Student: What is the target, and where is the site?

Tutor: It is a Rhodobacterales thioesterase, possibly just one domain. The site is a largely hydrophobic helical surface with neighboring strands and a loop.

Student: The target sequence is: MRTYVQTWHCDEMGHMNVRHYLGMFDDAAFVLIAMIGHVTDDTYGWADVQHTLRYLQETPRGTAIVVTSELVKLGGKSMTVLHRMTDAATGDVLAEAETVTVYFDLKARKAAPIPDHFREALQAL

The starting nanobody, numbered sequentially along its chain, is: QVQLVETGGGLVQPGGSLRLSCTASGFTFSEKPMTWYRQAPGKQRELVAVIAPRSGIENYTDSVRGRFTISRDNTKNMVYLQMNSLKPEDTAVYYCNVGGSSSWGQGTQVTVSS

Modelled complex:
């Protein structure tokens, strides 16, 4: 996935504000869930329960960035995904987010086993 | 109430191009991911492309990668699908959708045949 750092992303020093790193990683997570075939409805969803973020380099205005997502762990009811933001021109890693996400029964308000078709999609990348 | 209207479908030769448009209303468009799906006769609806709301981060199913481009205009509440190098297997009804919605439009028919 590819995007550009815009002026409204940046602080007064011309570098991307930390709140927008999380926003871009949240966007990458939405994209991943769509790509595995989840169609959102009122019965089941995915709930993030933990984020671990590392900010490795400042990201200037106009930087072209790429966000990649890698499955780190697949549990019975949860997945752990590493999202990595890289500078498209240099390949430098700018930031990372490790996210733990739970498959969630919205009516019962509890974690539910991940259906096999999502497990297969996640393992196939 | 979510409303989605797809336009731009038609009949085209293999190798041709089409641009689909989707007008969306009933939600805060700039805050939601938008998707294109397609459904061929006798098949289940499948994802084609997705675009994130803030960053414009996008992804595609493998069969269309490099040929199709999703884009959005948050000022007009529109999402687009530019389809190039069309193949007969791209023949389907195309639907846009919004993350978190089970509401669907009527779709727009794309037919690729010689």
């Amino acid at each position: 996935m590819r995007t550009y750092v815009q002026t409204w992303h940046c602080d007064e020093m011309g570098h991307m504000n930390v709140r927008h790193y999380l926003g871009m990683f949240d966007d990458a997570a939405f994209v991943l869930i769509a790509m595995i075939g989840h169609v959102t409805d009122d019965t089941y969803g995915w709930a993030d329960v933990q984020h671990t973020l590392r900010y490795l380099q400042e990201t200037p205005r106009g930087t072209a960035i790429v966000v990649t997502s890698e499955l780190v762990k697949l549990g019975g009811k949860s997945m752990t995904v590493l999202h990595r933001m890289t500078d498209a021109a240099t390949g430098d890693v700018l930031a990372e987010a490790e996210t733990v996400t739970v498959y969630f029964d919205l009516k019962a308000r509890k974690a539910a086993p991940i259906p096999d078709h999502f497990r297969e999609a996640l393992q196939a990348l | 109430q979510v409303q989605l209207v797809e336009t731009g479908g038609g009949l085209v030769q293999p190798g041709g191009s089409l641009r689909l448009s989707c007008t969306a209303s009933g939600f805060t468009f700039s805050e939601k991911p938008m998707t294109w799906y397609r459904q061929a006769p006798g098949k289940q609806r499948e994802l084609v492309a997705v675009i994130a709301p803030r960053s414009g981060i996008e992804n595609y199913t493998d069969s269309v990668r490099g040929r199709f481009t999703i884009s959005r205009d948050n000022t007009k509440n529109m999402v687009y699908l530019q389809m190039n190098s069309l193949k007969p297997e791209d023949t389907a009804v195309y639907y846009c959708n919004v993350g978190g919605s089970s509401s669907w439009g009527q779709g727009t028919q794309v037919t690729v045949s010689s």

How do they meet?

Tutor: All structures and effects here are predictions, with no binding measurements behind them. The binder's CDR2 covers the target's M1, D27 and V31, while its framework L47 rests on the target's M35.

Student: What about A52H with N59I?

Tutor: In CDR2, A52 lies against the target's D27, and N59 against M1 and M35. The pair is computed to be strongly unfavorable. No reliable pose emerges; histidine may crowd D27, but either mutation could be responsible.

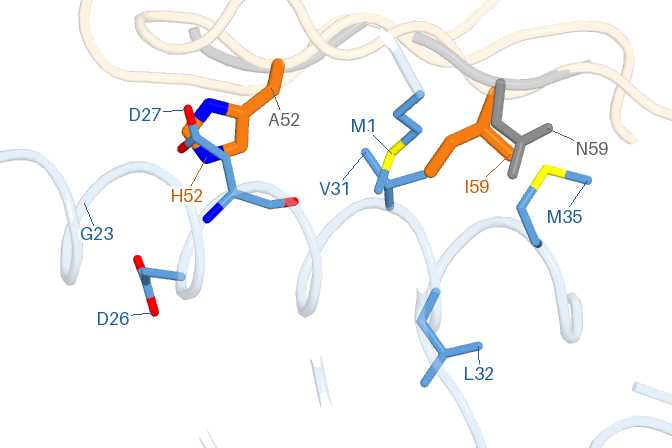
A52H and N59I near the target's D27 and M35, with old side chains gray, new ones orange and target residues blue. Only one of the repeated predictions is pictured each time, with dashes for its possible hydrogen bonds; the text counts only contacts that most of the models share.

Student: And V50G, S55I and E58R?

Tutor: V50 contacts the target's V31, A34 and M35, S55 hydrogen-bonds to D27, and E58 grazes M1. Predicted affinity is much lower. The placement is uncertain, but losing both a hydrophobic side chain and a hydroxyl could explain it.

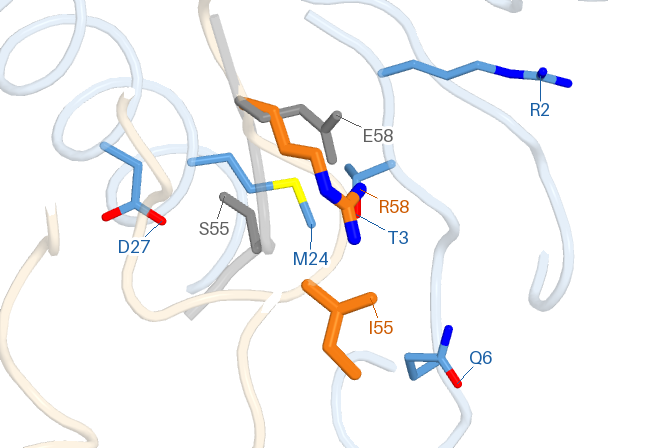
S55I and E58R near the target's R2 and D27.

Student: How do V50R, I57F and S102G fare?

Tutor: V50 covers the target's helix, I57 touches M1, T3, M24 and V67, and CDR3's S102 brushes T40. This variant comes out far behind in the prediction, without a dependable pose. Arginine may suit that nonpolar helix poorly.

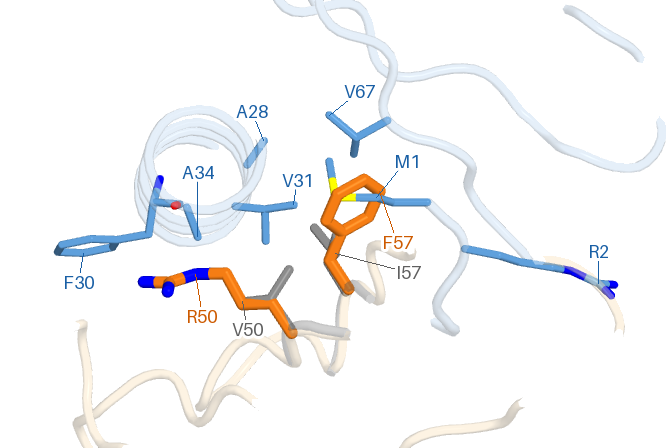
V50R and I57F near the target's M1 and V31.

Student: What about R54N, S55N and N59I?

Tutor: R54 skims the target's W8 and D27, S55 bonds to D27, and N59 meets M1 and M35. The set is predicted to be harmful. With no trustworthy pose, the cause is unclear.

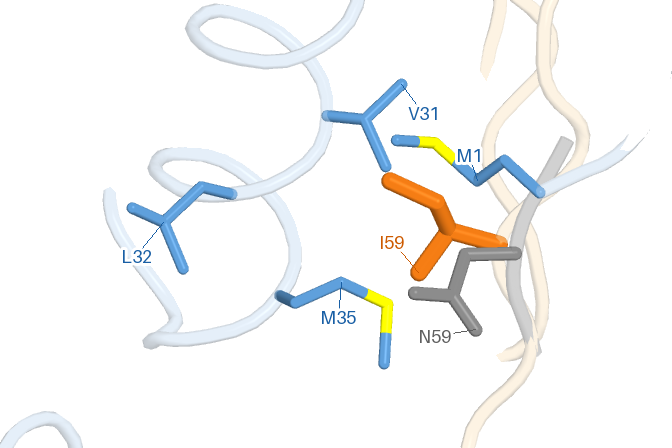
N59I near the target's M1 and M35.

Student: And A52Y, S55L and I57L?

Tutor: A52 and S55 meet the target's D27, and I57 its M1 and M24. Predicted affinity falls sharply, and the pose is unresolved. Bulky replacements may fit badly around the aspartate.

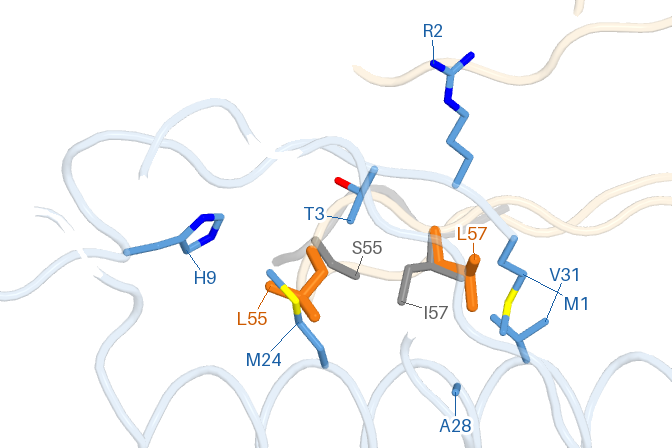
S55L and I57L near the target's T3 and M24.

Student: What does I57T do alone?

Tutor: I57 sits against the target's M1, T3, M24 and V67. The mutation is computed to be favorable and becomes the running best. Threonine only grazes M1, but the binder shifts, bringing its V50 onto the target's F30 and its R54 onto G23 and D27. That repositioning may explain the gain.

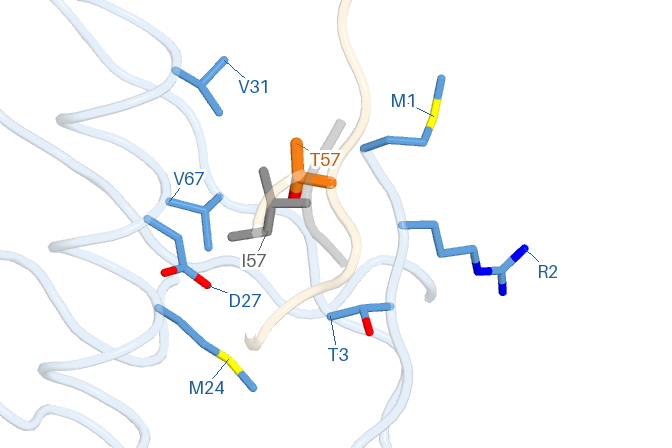
I57T near the target's M1, T3 and M24.

Student: From there, what about T57M, G100T and S101N?

Tutor: T57 grazes the target's M1; in CDR3, G100 brushes F30 and T40, and S101 brushes T40. The variant comes out ahead in the prediction, and all three carry forward. The pose shifts again: M57 reaches the target's M1, T3, M24, A28 and V67, while N101 contacts V39 and forms a backbone hydrogen bond with T40. Flexible methionine and the loop contact may both help.

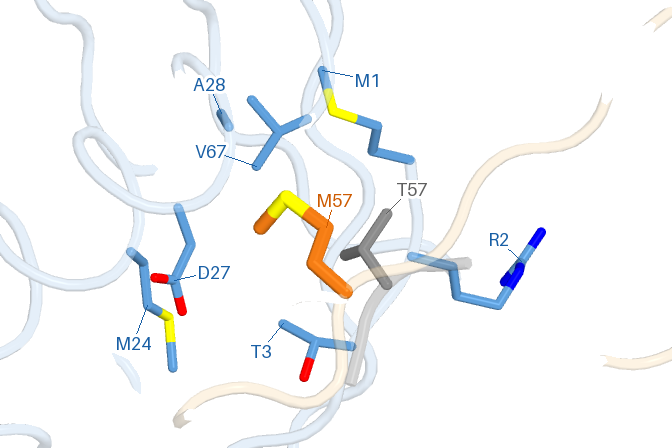
T57M near the target's M24, A28 and V67.

Student: And T100F?

Tutor: T100 lightly touches the target's V39 and T40. The swap is predicted to be harmless but no improvement, so threonine stays. The ring meets the target's F30, I33, H38 and T40, perhaps offset by CDR2 losing contacts with M1, T3 and M35.

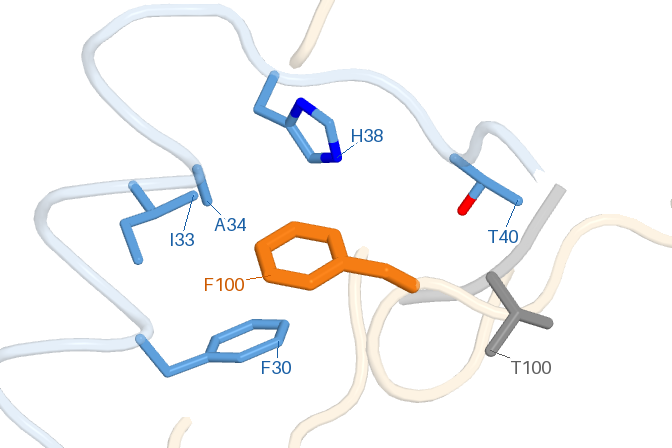
T100F near the target's F30, I33 and H38.

Student: What happens with R54Q and S55A?

Tutor: R54 skims the target's W8 and D27, while S55 hydrogen-bonds to T3 and D27. Predicted affinity is lower. Q54 makes only light contacts, and A55 keeps a backbone bond to T3 but loses D27. The missing hydroxyl is a plausible cause, though not isolated.

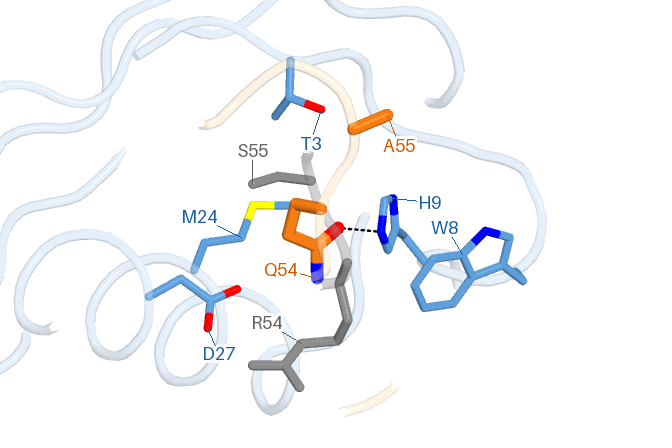
R54Q and S55A near the target's T3 and D27.

Student: And M57I, T100Q and N101S?

Tutor: M57 spans the target's M1, M24 and neighbors, T100 grazes V39 and T40, and N101 bonds to T40. The prediction is about level, leaving the running best unchanged. I57 touches just the target's M1 and V31, Q100 bonds to its W46 backbone, and S101 holds T40. Gains and losses may cancel.

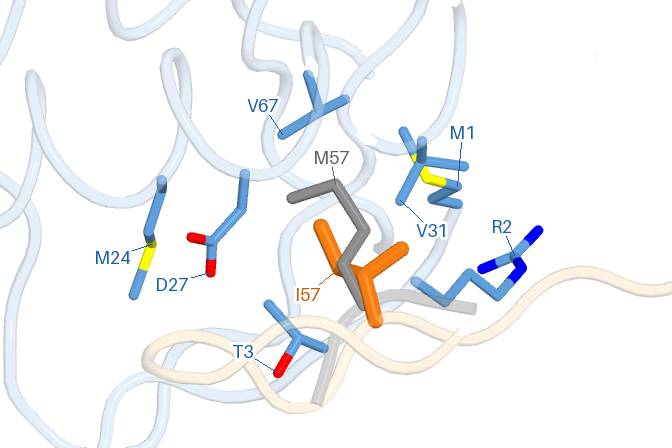
M57I near the target's M1 and V31.

Student: How about P33F, E58T and T100V?

Tutor: CDR1's P33 barely reaches the target's F30, E58 skims M1 and R2, and T100 skims V39 and T40. Together they are predicted to be helpful, giving a new running best. F33 lies on the target's D27 and F30, and T58 pairs backbones with R2. V100 nestles against F30, A34, H38 and V39, with a backbone bond to T40. Better hydrophobic coverage around F30 probably contributes.

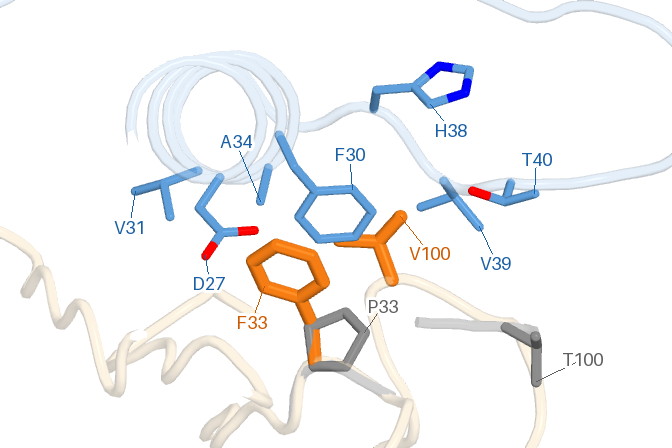
P33F and T100V near the target's F30, H38 and T40.

Student: What about F33Y, N59D and S102G?

Tutor: F33 covers the target's D27 and F30, N59 meets M1, V31 and M35, and S102 grazes V39. Predicted affinity is essentially unchanged, so none is kept. Y33 adds a hydrogen bond to D27, D59 keeps the same neighbors, and G102 loses steady contact. Opposing effects could be hidden here.

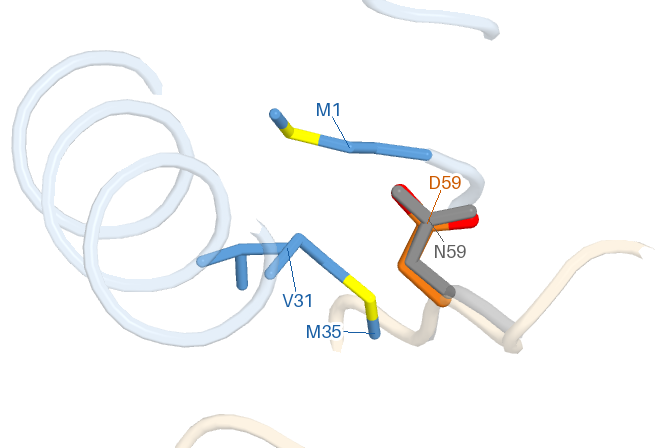
N59D near the target's M1, V31 and M35.

Student: And S55T, M57I and V100R?

Tutor: S55 bonds to the target's T3 and D27, M57 covers the M24 patch, and V100 sits between F30 and the loop. The combination is computed to be highly unfavorable, with no credible pose. Arginine may be too long and polar there, though the other mutations could contribute.

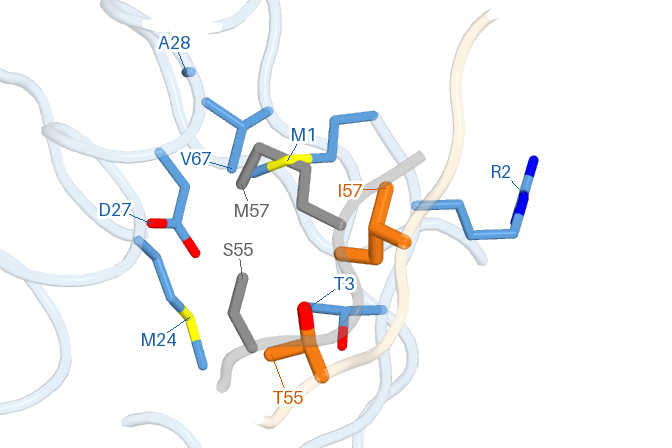
S55T and M57I near the target's M24 and D27.

Student: What do T58S and N101Q do?

Tutor: T58 pairs backbones with the target's R2, and N101 now only brushes V39 and T40. Predicted affinity is higher, and both join the running best. S58 loses the R2 bond, Q101 remains peripheral, and the binder's M57 gains the target's V31. These contacts do not clearly explain the improvement.

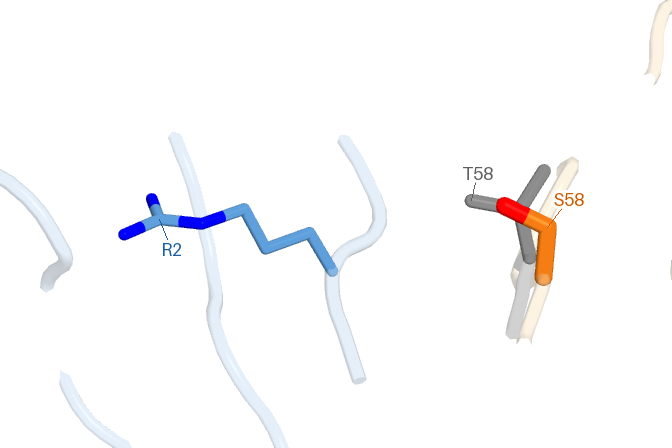
T58S beside the target's R2.

Student: And F33Y by itself?

Tutor: F33 rests on the target's D27 and F30. This variant comes out behind in the prediction. Tyrosine again bonds to D27, but the binder's M57 loses V31 and its S102 loses a bond to T40. The added hydrogen bond may not repay those changes.

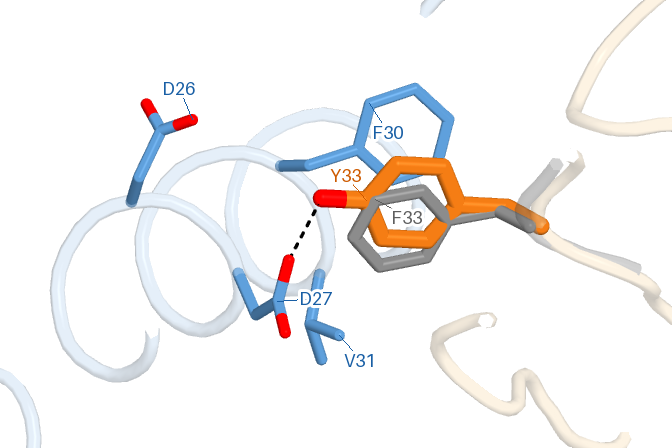
F33Y near the target's D27 and F30.

Student: How about A52M with V100W?

Tutor: A52 touches the target's D27, and V100 fits among F30, A34, H38 and V39. The pair is predicted to be very harmful. M52 reaches F30 and V31, and W100 adds the target's I33, but the binder's F33 loses D27 and its S55 loses M24. The extra bulk may displace neighbors.

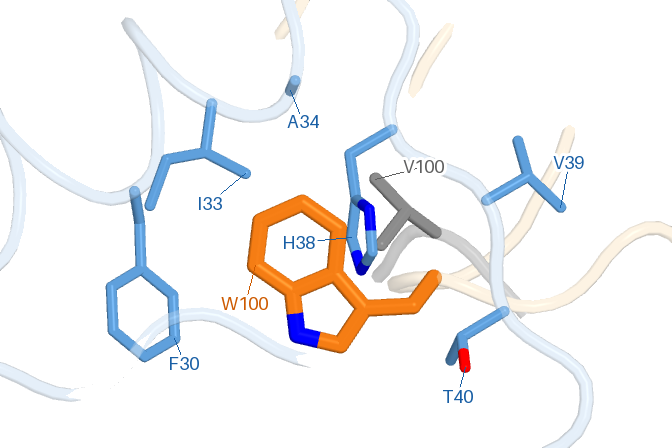
V100W near the target's F30, I33 and H38.

Student: And A52H, G56Y and V100Y?

Tutor: A52 meets the target's D27, CDR2's G56 has no steady partner, and V100 bridges helix and loop. Predicted affinity is far lower. H52 bonds to D27 and Y56 reaches Q6, W8 and H9, but Y100 retains only T40 and the binder's S55 loses D27. The rings probably disturb the fit.

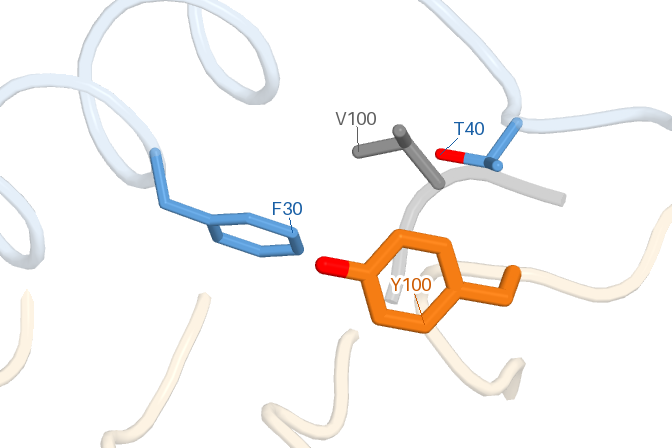
V100Y near the target's F30 and T40.

Student: Which design is best overall?

Tutor: The one carrying P33F, I57M, E58S, G100V and S101Q, which comes out far ahead of the start with a confidently predicted interface: QVQLVETGGGLVQPGGSLRLSCTASGFTFSEKFMTWYRQAPGKQRELVAVIAPRSGMSNYTDSVRGRFTISRDNTKNMVYLQMNSLKPEDTAVYYCNVGVQSSWGQGTQVTVSS

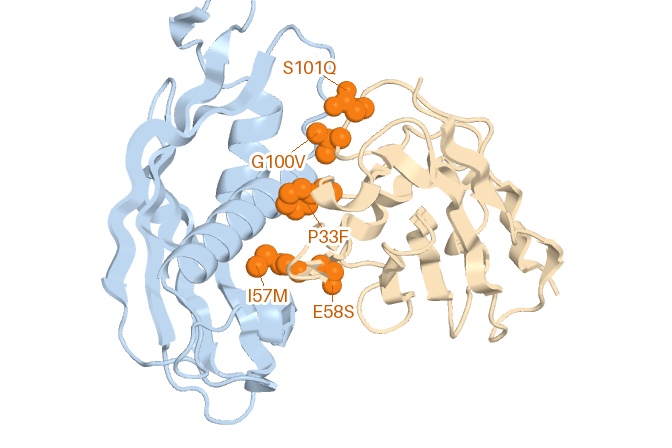
The final complex, target pale blue and binder pale orange, with side chains that differ from the start as orange spheres.

Student: So what does this target want?

Tutor: The predictions favor hydrophobic coverage of its helix: binder F33 on F30, L47 on A34 and M35, V50 on V31, and flexible M57 across M24, A28 and V31. Polar N59 also borders V31 and M35. Beside the target's D27, they favor small A52 and hydrogen-bonding S55. At the loop, compact V100 fills the space by F30 and H38, and it and S102 hydrogen-bond to the target's T40 backbone.

Avoid enlarging binder position 52 or replacing S55, since every such variant falls behind, although always with other mutations present. At 100, phenylalanine merely matches threonine, and variants with arginine, tryptophan or tyrosine fare badly. At 33, the predictions prefer phenylalanine to tyrosine despite the latter's extra hydrogen bond.